Scientist: The starting design is an antibody Fv against the HTH LytTR-type domain of the sensory transduction protein LytR from Streptococcus agalactiae serotype V.

Target: LTLTLSDRSVVVKMQDIVAASVEDGELTVSTVQKTYTIRKTLNWFKSRAVAPYFLQIHRNTVINLEMIEEIQPWFNHTLLLIMSNGEKFPVGRSYLKDLNEHLTM

Starting design: VH: EVQLVQSGAEVKKPGASVKVSCKASGYNIGFIYHHWVRQAPGQGLEWIGGIFALFGIKKYRRKFQGRVTMTADTSTSTVYMELSSLRSEDTAVYYCTRRGGVDRDSGLAYWGQGTLVTVSS VL: DVQVTQSPSSLSASVGDRVTITCRSSQSLLTSYGINLLSWYLHKPGKAPQLLIYGGSNRASGVPDRFSGSGSGTDFTLTISSLQPEDFATYYCLQNLRYPYTFGQGTKVEIK

Predicted starting complex, target first:
Amino acid sequence: LTLTLSDRSVVVKMQDIVAASVEDGELTVSTVQKTYTIRKTLNWFKSRAVAPYFLQIHRNTVINLEMIEEIQPWFNHTLLLIMSNGEKFPVGRSYLKDLNEHLTM
Amino acid sequence: EVQLVQSGAEVKKPGASVKVSCKASGYNIGFIYHHWVRQAPGQGLEWIGGIFALFGIKKYRRKFQGRVTMTADTSTSTVYMELSSLRSEDTAVYYCTRRGGVDRDSGLAYWGQGTLVTVSS
Amino acid sequence: DVQVTQSPSSLSASVGDRVTITCRSSQSLLTSYGINLLSWYLHKPGKAPQLLIYGGSNRASGVPDRFSGSGSGTDFTLTISSLQPEDFATYYCLQNLRYPYTFGQGTKVEIK
Repeated sequence: LTLTLSDRSVVVKMQDIVAASVEDGELTVSTVQKTYTIRKTLNWFKSRAVAPYFLQIHRNTVINLEMIEEIQPWFNHTLLLIMSNGEKFPVGRSYLKDLNEHLTM
Repeated sequence: EVQLVQSGAEVKKPGASVKVSCKASGYNIGFIYHHWVRQAPGQGLEWIGGIFALFGIKKYRRKFQGRVTMTADTSTSTVYMELSSLRSEDTAVYYCTRRGGVDRDSGLAYWGQGTLVTVSS
Repeated sequence: DVQVTQSPSSLSASVGDRVTITCRSSQSLLTSYGINLLSWYLHKPGKAPQLLIYGGSNRASGVPDRFSGSGSGTDFTLTISSLQPEDFATYYCLQNLRYPYTFGQGTKVEIK
């Protein structure tokens, strides 16, 4: 995946991505040790970063399943995901079905 | 209270397999990684691999890839490690372990009591 | 793979001594969200390892105040301010930034 920053282009391996989230019109793509912010949408990310380990878990957030370290119960029978870099993401209520489809237990 | 209780010591011949169990209590085993660590006589600690049971995600150290299988059974709250094609150098104490908590405790805080596996002719 | 190297490999000390053990990583262990993925363990023969320090500097629950961790990135230090009889053991650092997780080779602290 190539990210075009204001001063350079950066190649990020999709398997190194922890999460991609949008806030205030900016997409933040995080890896374990770096973050990158670009003016793109979550749909742009989803169209470029096609891999079986990416899952949308919130309106504004896609995470890498391989980078989950712990799951905690959260409000209203939802879940909080704790990621390998320390990021925390609540799972949106309407996205719980998609998460359940990846369960192997 | 978090507890990890492992199966008893085993004596095996070269070429055999061993399956060590780790029964967990006090939490949902599917919601956090469980890791296996061993120590051979006179050696340091060696990470073998880990499993995130809810999603079936498994991570193995390369030297064990192909010989180790980690599984979990949520109905019995038990995590397993199976090591096949045993050699004498696999003689070690095997530990299961997990993190103490995610927000502030990234270390391996909870350990099973260890399972001695002896591989001899 | 990320390699971690401890120094010294062994040392002799008396009760009451200050002991310092270092752990050096081949790569920075600091995440993009400010967490150092380095922990310290105490291990005695016949017992499970015991977590002492996580996140480079945070004392685990139940660990006495004489144990402290410092450092960030690639260089980390475990300090025992006043050695007690129960502290004679082998100490390990662990990085869990990247798989495979790797322990240092160990530092044996022996009674003088």

How does it sit?

Colleague: All structures and binding outcomes here are computed, not measured. Numbering is sequential along each chain; binder residues carry HC (heavy chain) or LC (light chain), and unmarked residues are the target's.

HC Phe55 nestles among Leu65, Ile68, Ile71, Leu99, His102 and Leu103. HC Phe31 and HC Leu54 form backbone hydrogen bonds with Ile71 and Thr104, respectively. Other HC residues meet the acidic Glu66, Glu69 and Glu70, while CDR-L1 lies along Val32, Gln33 and Asn85.

Scientist: Does the HC F31I, HC F55Q variant bind less well than the start?

Colleague: Yes, far less well in the prediction. Both phenylalanines lay against hydrophobic side chains, and neither replacement can be placed reliably. Lost aromatic packing is a plausible cause, but the edits can't be separated.

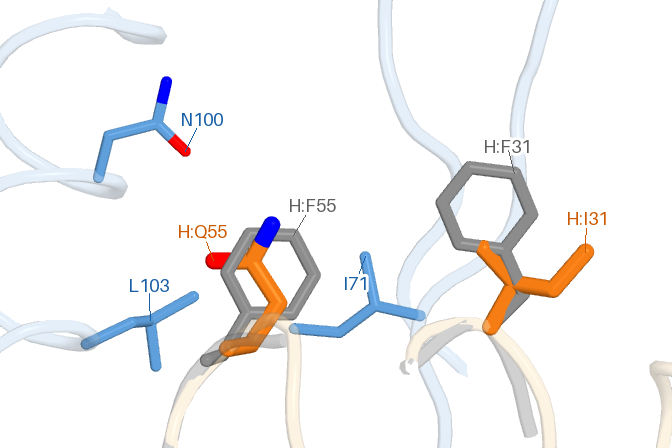
HC F31I and HC F55Q near Ile71, Asn100 and Leu103, with the old binder overlaid on the new pose, old side chains gray, new ones orange and target residues blue. Dashes in these pictures mark polar contacts in a single prediction; the text follows the consensus of the predictions, so the two can differ.

Scientist: Should HC V102N with LC T31R and LC R98E keep, gain or lose binding?

Colleague: It likely loses binding. HC Asn102 keeps the backbone bond to Glu70 but lacks valine's packing against Glu70 and Ile82. LC Arg31 bonds to Ser84 instead of Asn85, and LC Glu98 lets go of Gln33.

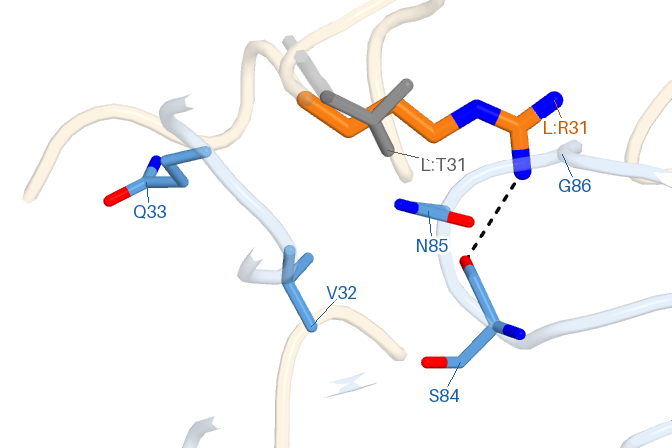
LC T31R beside Val32, Ser84 and Asn85.

Scientist: Is HC L54A with LC Y101R an improvement over the start?

Colleague: Yes, a predicted improvement, and both carry forward. HC Ala54 gives up Leu103 but keeps its backbone bonds to Thr104. Where tyrosine only grazed Glu69, LC Arg101 forms a salt bridge, plausibly suiting this acidic patch.

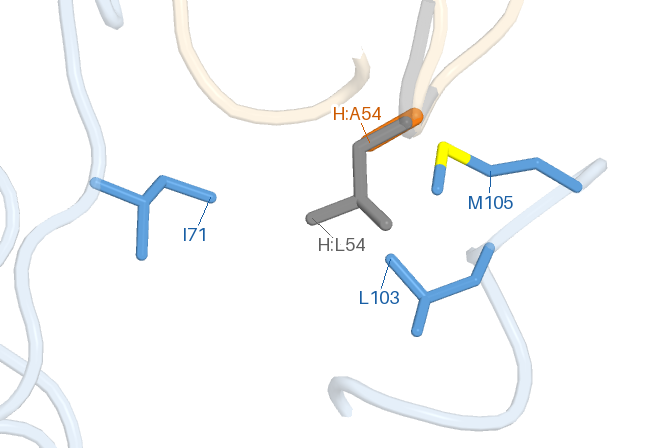
HC L54A near Ile71, Leu103 and Met105.

Scientist: If HC R104D is added, is the binder stronger or weaker?

Colleague: Stronger, as modelled, so it stays. Neither residue contacts the target steadily, so direct contacts don't explain the gain, although CDR-L1 regains hydrogen bonds to the target's backbone.

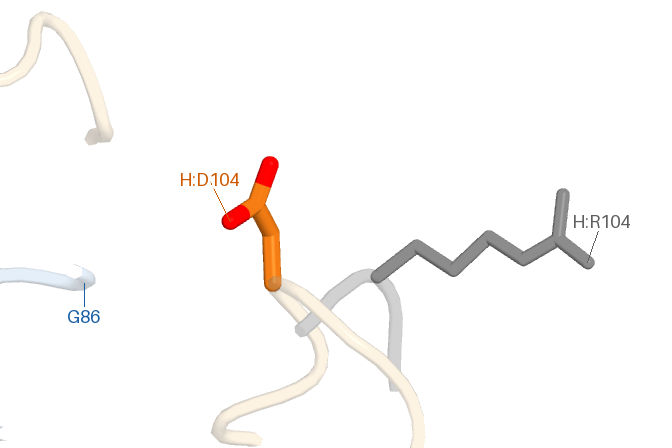
HC R104D near Gly86.

Scientist: Does the HC S106F variant bind less well than the best design so far?

Colleague: No, it's predicted to bind about as well, and isn't kept. Serine had no stable contact; phenylalanine reaches Glu69, Ile82 and Ser84. Meanwhile LC Arg98 loses a salt bridge to Asp16, perhaps offsetting that packing.

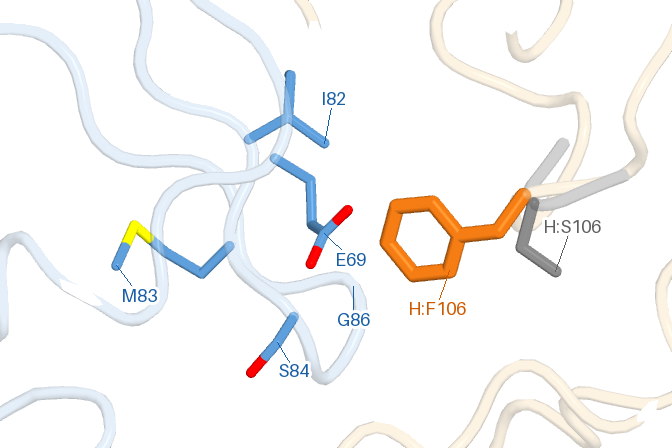
HC S106F beside Glu69, Ile82 and Ser84.

Scientist: Is HC S106F with LC T31D expected to keep, gain or lose binding?

Colleague: Likely to lose it. LC Asp31 drops threonine's packing and hydrogen bond with Asn85, and neighboring LC Ser32 loses bonds too. Since HC S106F alone is neutral, the aspartate probably unsettles this loop.

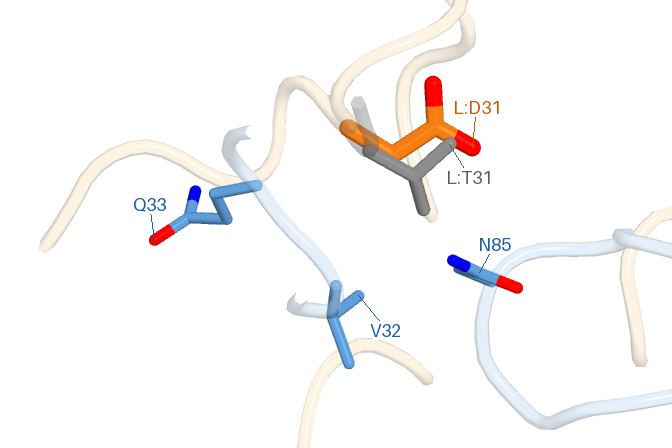
LC T31D near Val32, Gln33 and Asn85.

Scientist: Do HC F31L, HC Y33V and LC R98E improve on the best design so far?

Colleague: No, they're a predicted step backward. HC Leu31 still holds Ile71, and HC Val33 adds a backbone bond to Glu69. LC Glu98 loses the Asp16 salt bridge. Both variants carrying that charge reversal fare worse, though neither isolates it.

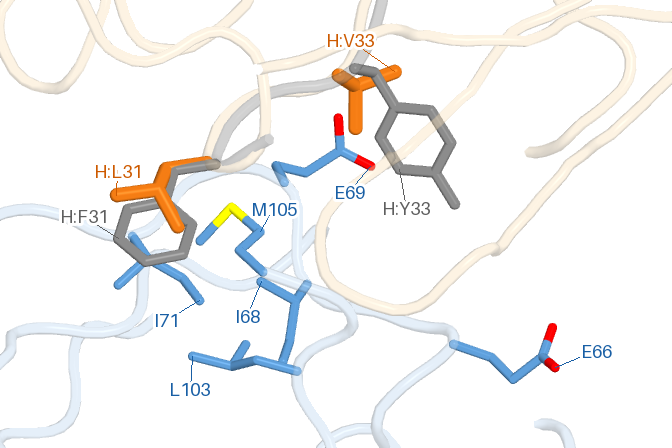
HC F31L and HC Y33V near Glu69, Ile71 and Met105.

Scientist: Would HC Y33M make a stronger or weaker binder?

Colleague: Neither; predicted binding is comparable, so tyrosine stays. Methionine also rests against Glu69 and adds a backbone bond there, suggesting the ring is dispensable.

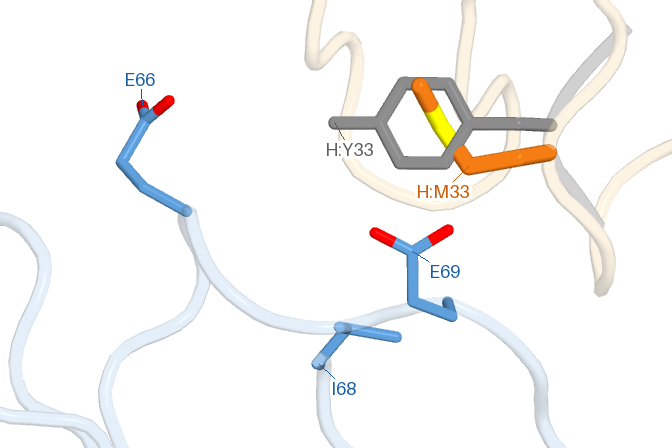
HC Y33M beside Glu66, Ile68 and Glu69.

Scientist: Does the HC Y33K, HC F55V variant bind less well?

Colleague: Yes, less well, as computed. HC Lys33 gains a salt bridge to Glu69, but HC Val55 touches only Leu65 in the pocket that phenylalanine filled. Valine is hydrophobic but probably too small.

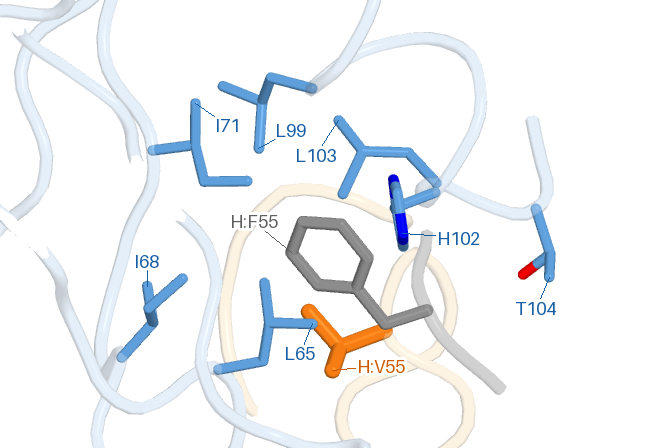
HC F55V with Leu65, Ile68, Ile71, Leu99, His102 and Leu103.

Scientist: Should LC I35T keep, gain or lose binding?

Colleague: It likely keeps it, and isn't adopted. Isoleucine only brushes Asn85 and Gly86, and threonine makes no lasting contact, so little seems to depend on this side chain.

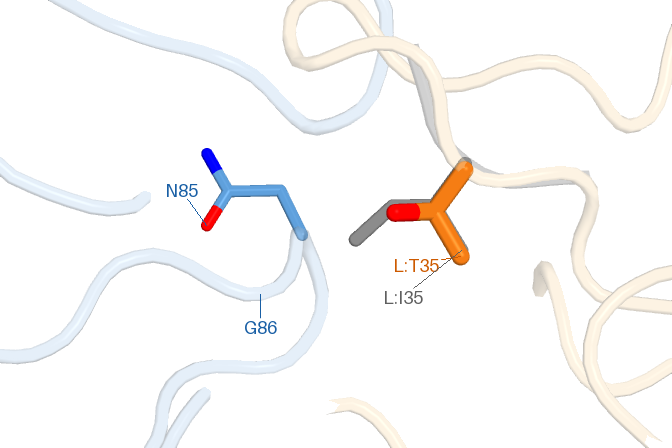
LC I35T near Asn85 and Gly86.

Scientist: Is HC Y33K with LC S28H an improvement?

Colleague: No, it's modelled as on par, and neither is kept. LC His28 retains the backbone bond to Gln33, and HC Lys33 again bridges to Glu69 without evident benefit. That points to HC F55V as the likelier problem in the earlier pairing.

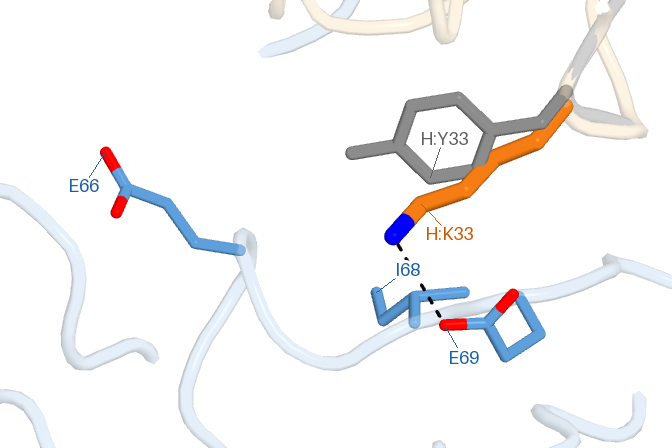
HC Y33K beside Glu66, Ile68 and Glu69.

Scientist: With HC Y33V, HC K58T and LC Y33Q, is binding stronger or weaker?

Colleague: Neither; it's computed to be comparable, and none carries forward. The pose shifts, with HC Val33 still against Glu69 and HC position 58 still lacking a steady partner. LC Gln33 trades tyrosine's hydrogen bond to Glu87 for one to the Lys88 backbone.

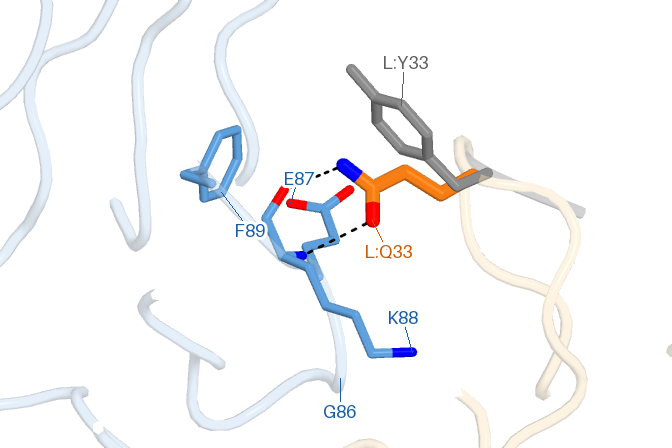
LC Y33Q near Glu87 and Lys88, with the old binder overlaid on the new pose.

Scientist: Does the HC A54L variant bind less well than the best design so far?

Colleague: Yes, less well in the prediction. Leucine regains Leu103 and keeps the Thr104 bonds, so the contacts don't explain the loss. This reversal does isolate a preference for alanine, possibly because it fits more easily beside those backbone bonds.

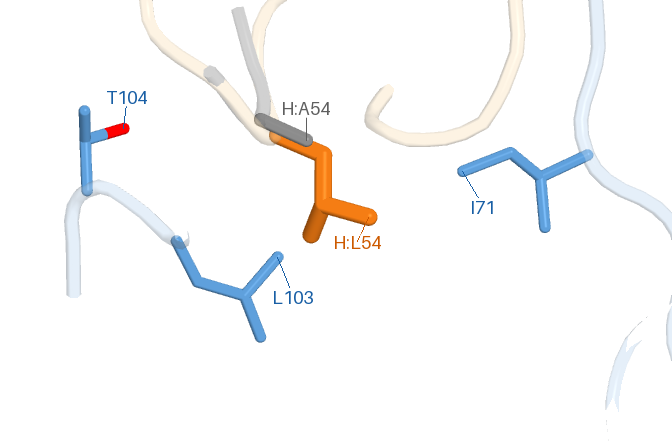
HC A54L near Ile71, Leu103 and Thr104.

Scientist: Are HC D103P, HC S106F and LC G56A expected to keep, gain or lose binding?

Colleague: Likely to gain slightly, and all carry forward. HC Pro103 gives up aspartate's salt bridge to Lys88 but rests against Ile82 and Lys88. HC Phe106 adds contact with Glu69, Ile82 and Gly86, while LC Ala56, like glycine, has no steady partner. Covering the hydrophobic Ile82 may help, but no single edit can take the credit.

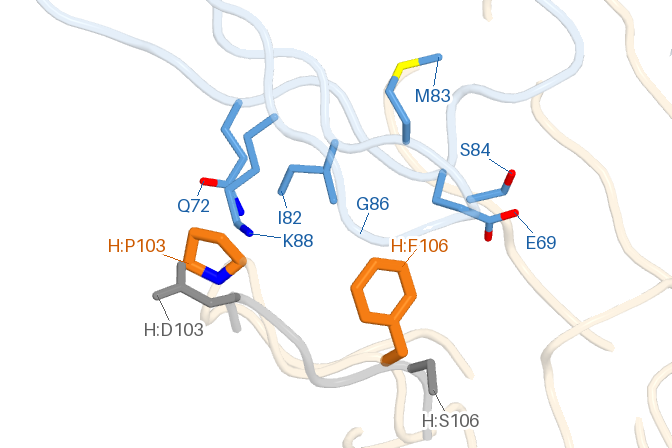
HC D103P and HC S106F around Glu69, Ile82, Gly86 and Lys88.

Scientist: Is HC A53F with HC D104W an improvement on that?

Colleague: No, a predicted step backward. HC Phe53 merely repeats alanine's contacts with Thr104 and Met105. HC Asp104 now supplies the salt bridge to Lys88, which tryptophan removes, and packing around Ile82 thins. Either loss could matter.

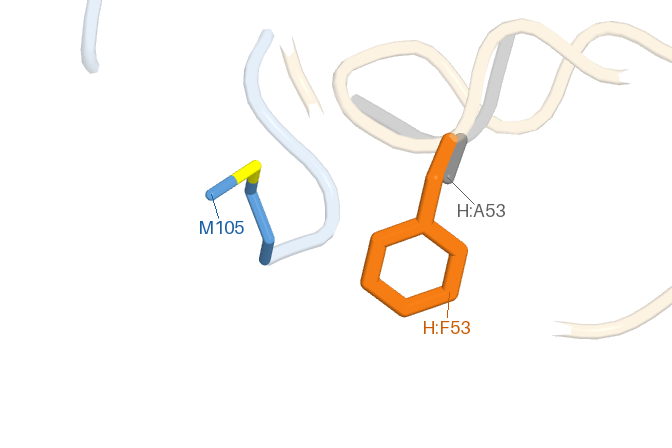
HC A53F beside Met105.

Scientist: Would HC F31L with LC Y33Q be stronger or weaker?

Colleague: Neither; expected binding is comparable, and they aren't kept. HC Leu31 loses Leu103 but preserves the packing and backbone bond with Ile71. LC Gln33 covers Gly86 and Glu87 as tyrosine did, and adds Asn85. Neither ring appears essential.

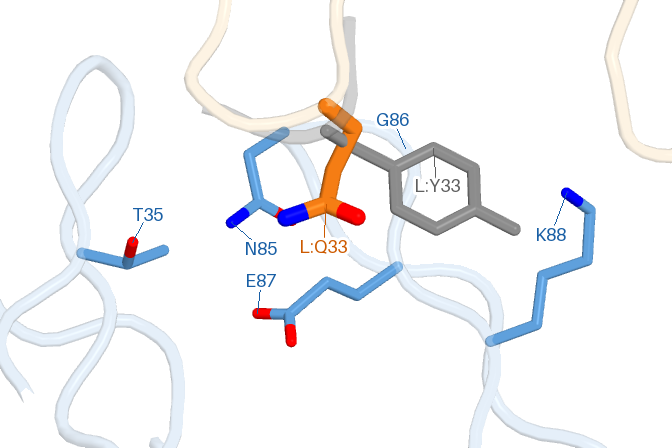
LC Y33Q near Asn85, Gly86 and Glu87.

Scientist: Does the HC A53W, HC I57Y, LC S28K variant bind less well?

Colleague: No, about as well by prediction, so the design is unchanged. HC Trp53 and LC Lys28 preserve their predecessors' contacts, including backbone bonds that need no particular side chain. HC Tyr57 adds Leu65 to its Glu66 contact, with no net gain for the variant.

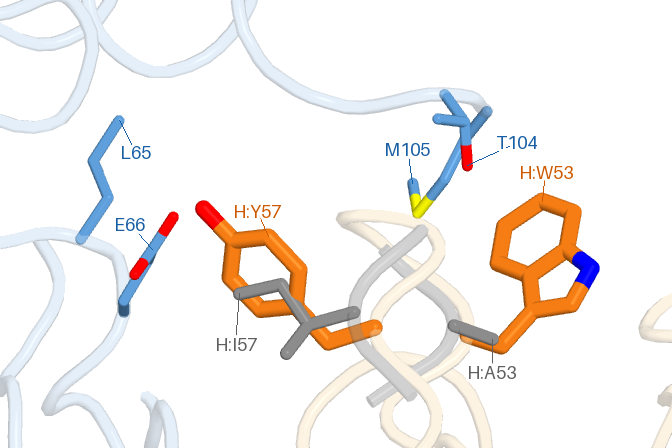
HC A53W and HC I57Y near Leu65, Glu66, Thr104 and Met105.

Scientist: Which design is best overall?

Colleague: The one carrying HC L54A, HC D103P, HC R104D, HC S106F, LC G56A and LC Y101R. It is predicted to bind far better than the start, with a confidently modelled interface.

Final design: VH: EVQLVQSGAEVKKPGASVKVSCKASGYNIGFIYHHWVRQAPGQGLEWIGGIFAAFGIKKYRRKFQGRVTMTADTSTSTVYMELSSLRSEDTAVYYCTRRGGVPDDFGLAYWGQGTLVTVSS VL: DVQVTQSPSSLSASVGDRVTITCRSSQSLLTSYGINLLSWYLHKPGKAPQLLIYGASNRASGVPDRFSGSGSGTDFTLTISSLQPEDFATYYCLQNLRYPRTFGQGTKVEIK

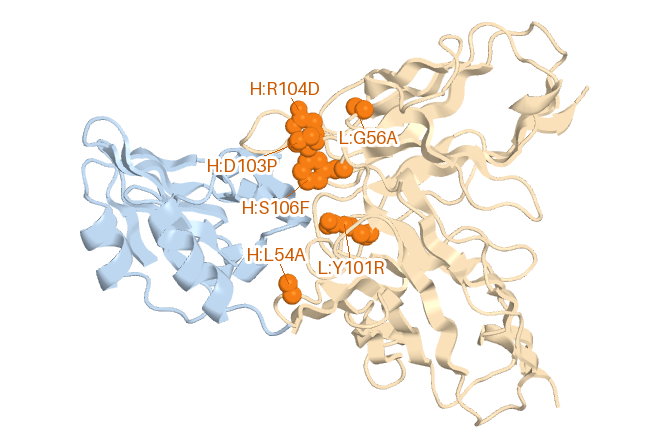
The final complex, with the target pale blue, the binder pale orange and side chains that differ from the start as orange spheres.

Scientist: What does this target want from a binder?

Colleague: The predictions favor a large hydrophobic anchor, HC Phe55, in the pocket around Ile68, Ile71 and Leu103. Beside it they favor small HC Ala54, bonded through its backbone to Thr104, and phenylalanine or leucine at HC 31 against Ile71.

The favored design also pairs LC Arg101 with Glu69 and HC Asp104 with Lys88, and covers Ile82 with HC Pro103 and HC Phe106, though of these only the aspartate shows a benefit alone. LC Thr31 and LC Ser32 supply small polar side chains for hydrogen bonding around Val32 and Asn85. HC 33 and LC 28 tolerate varied side chains.

The predictions argue against leucine at HC 54, arginine at HC 104 and aspartate at LC 31. Less directly, they discourage shrinking HC Phe55 or placing glutamate at LC 98. An added contact alone is no assurance of better predicted binding.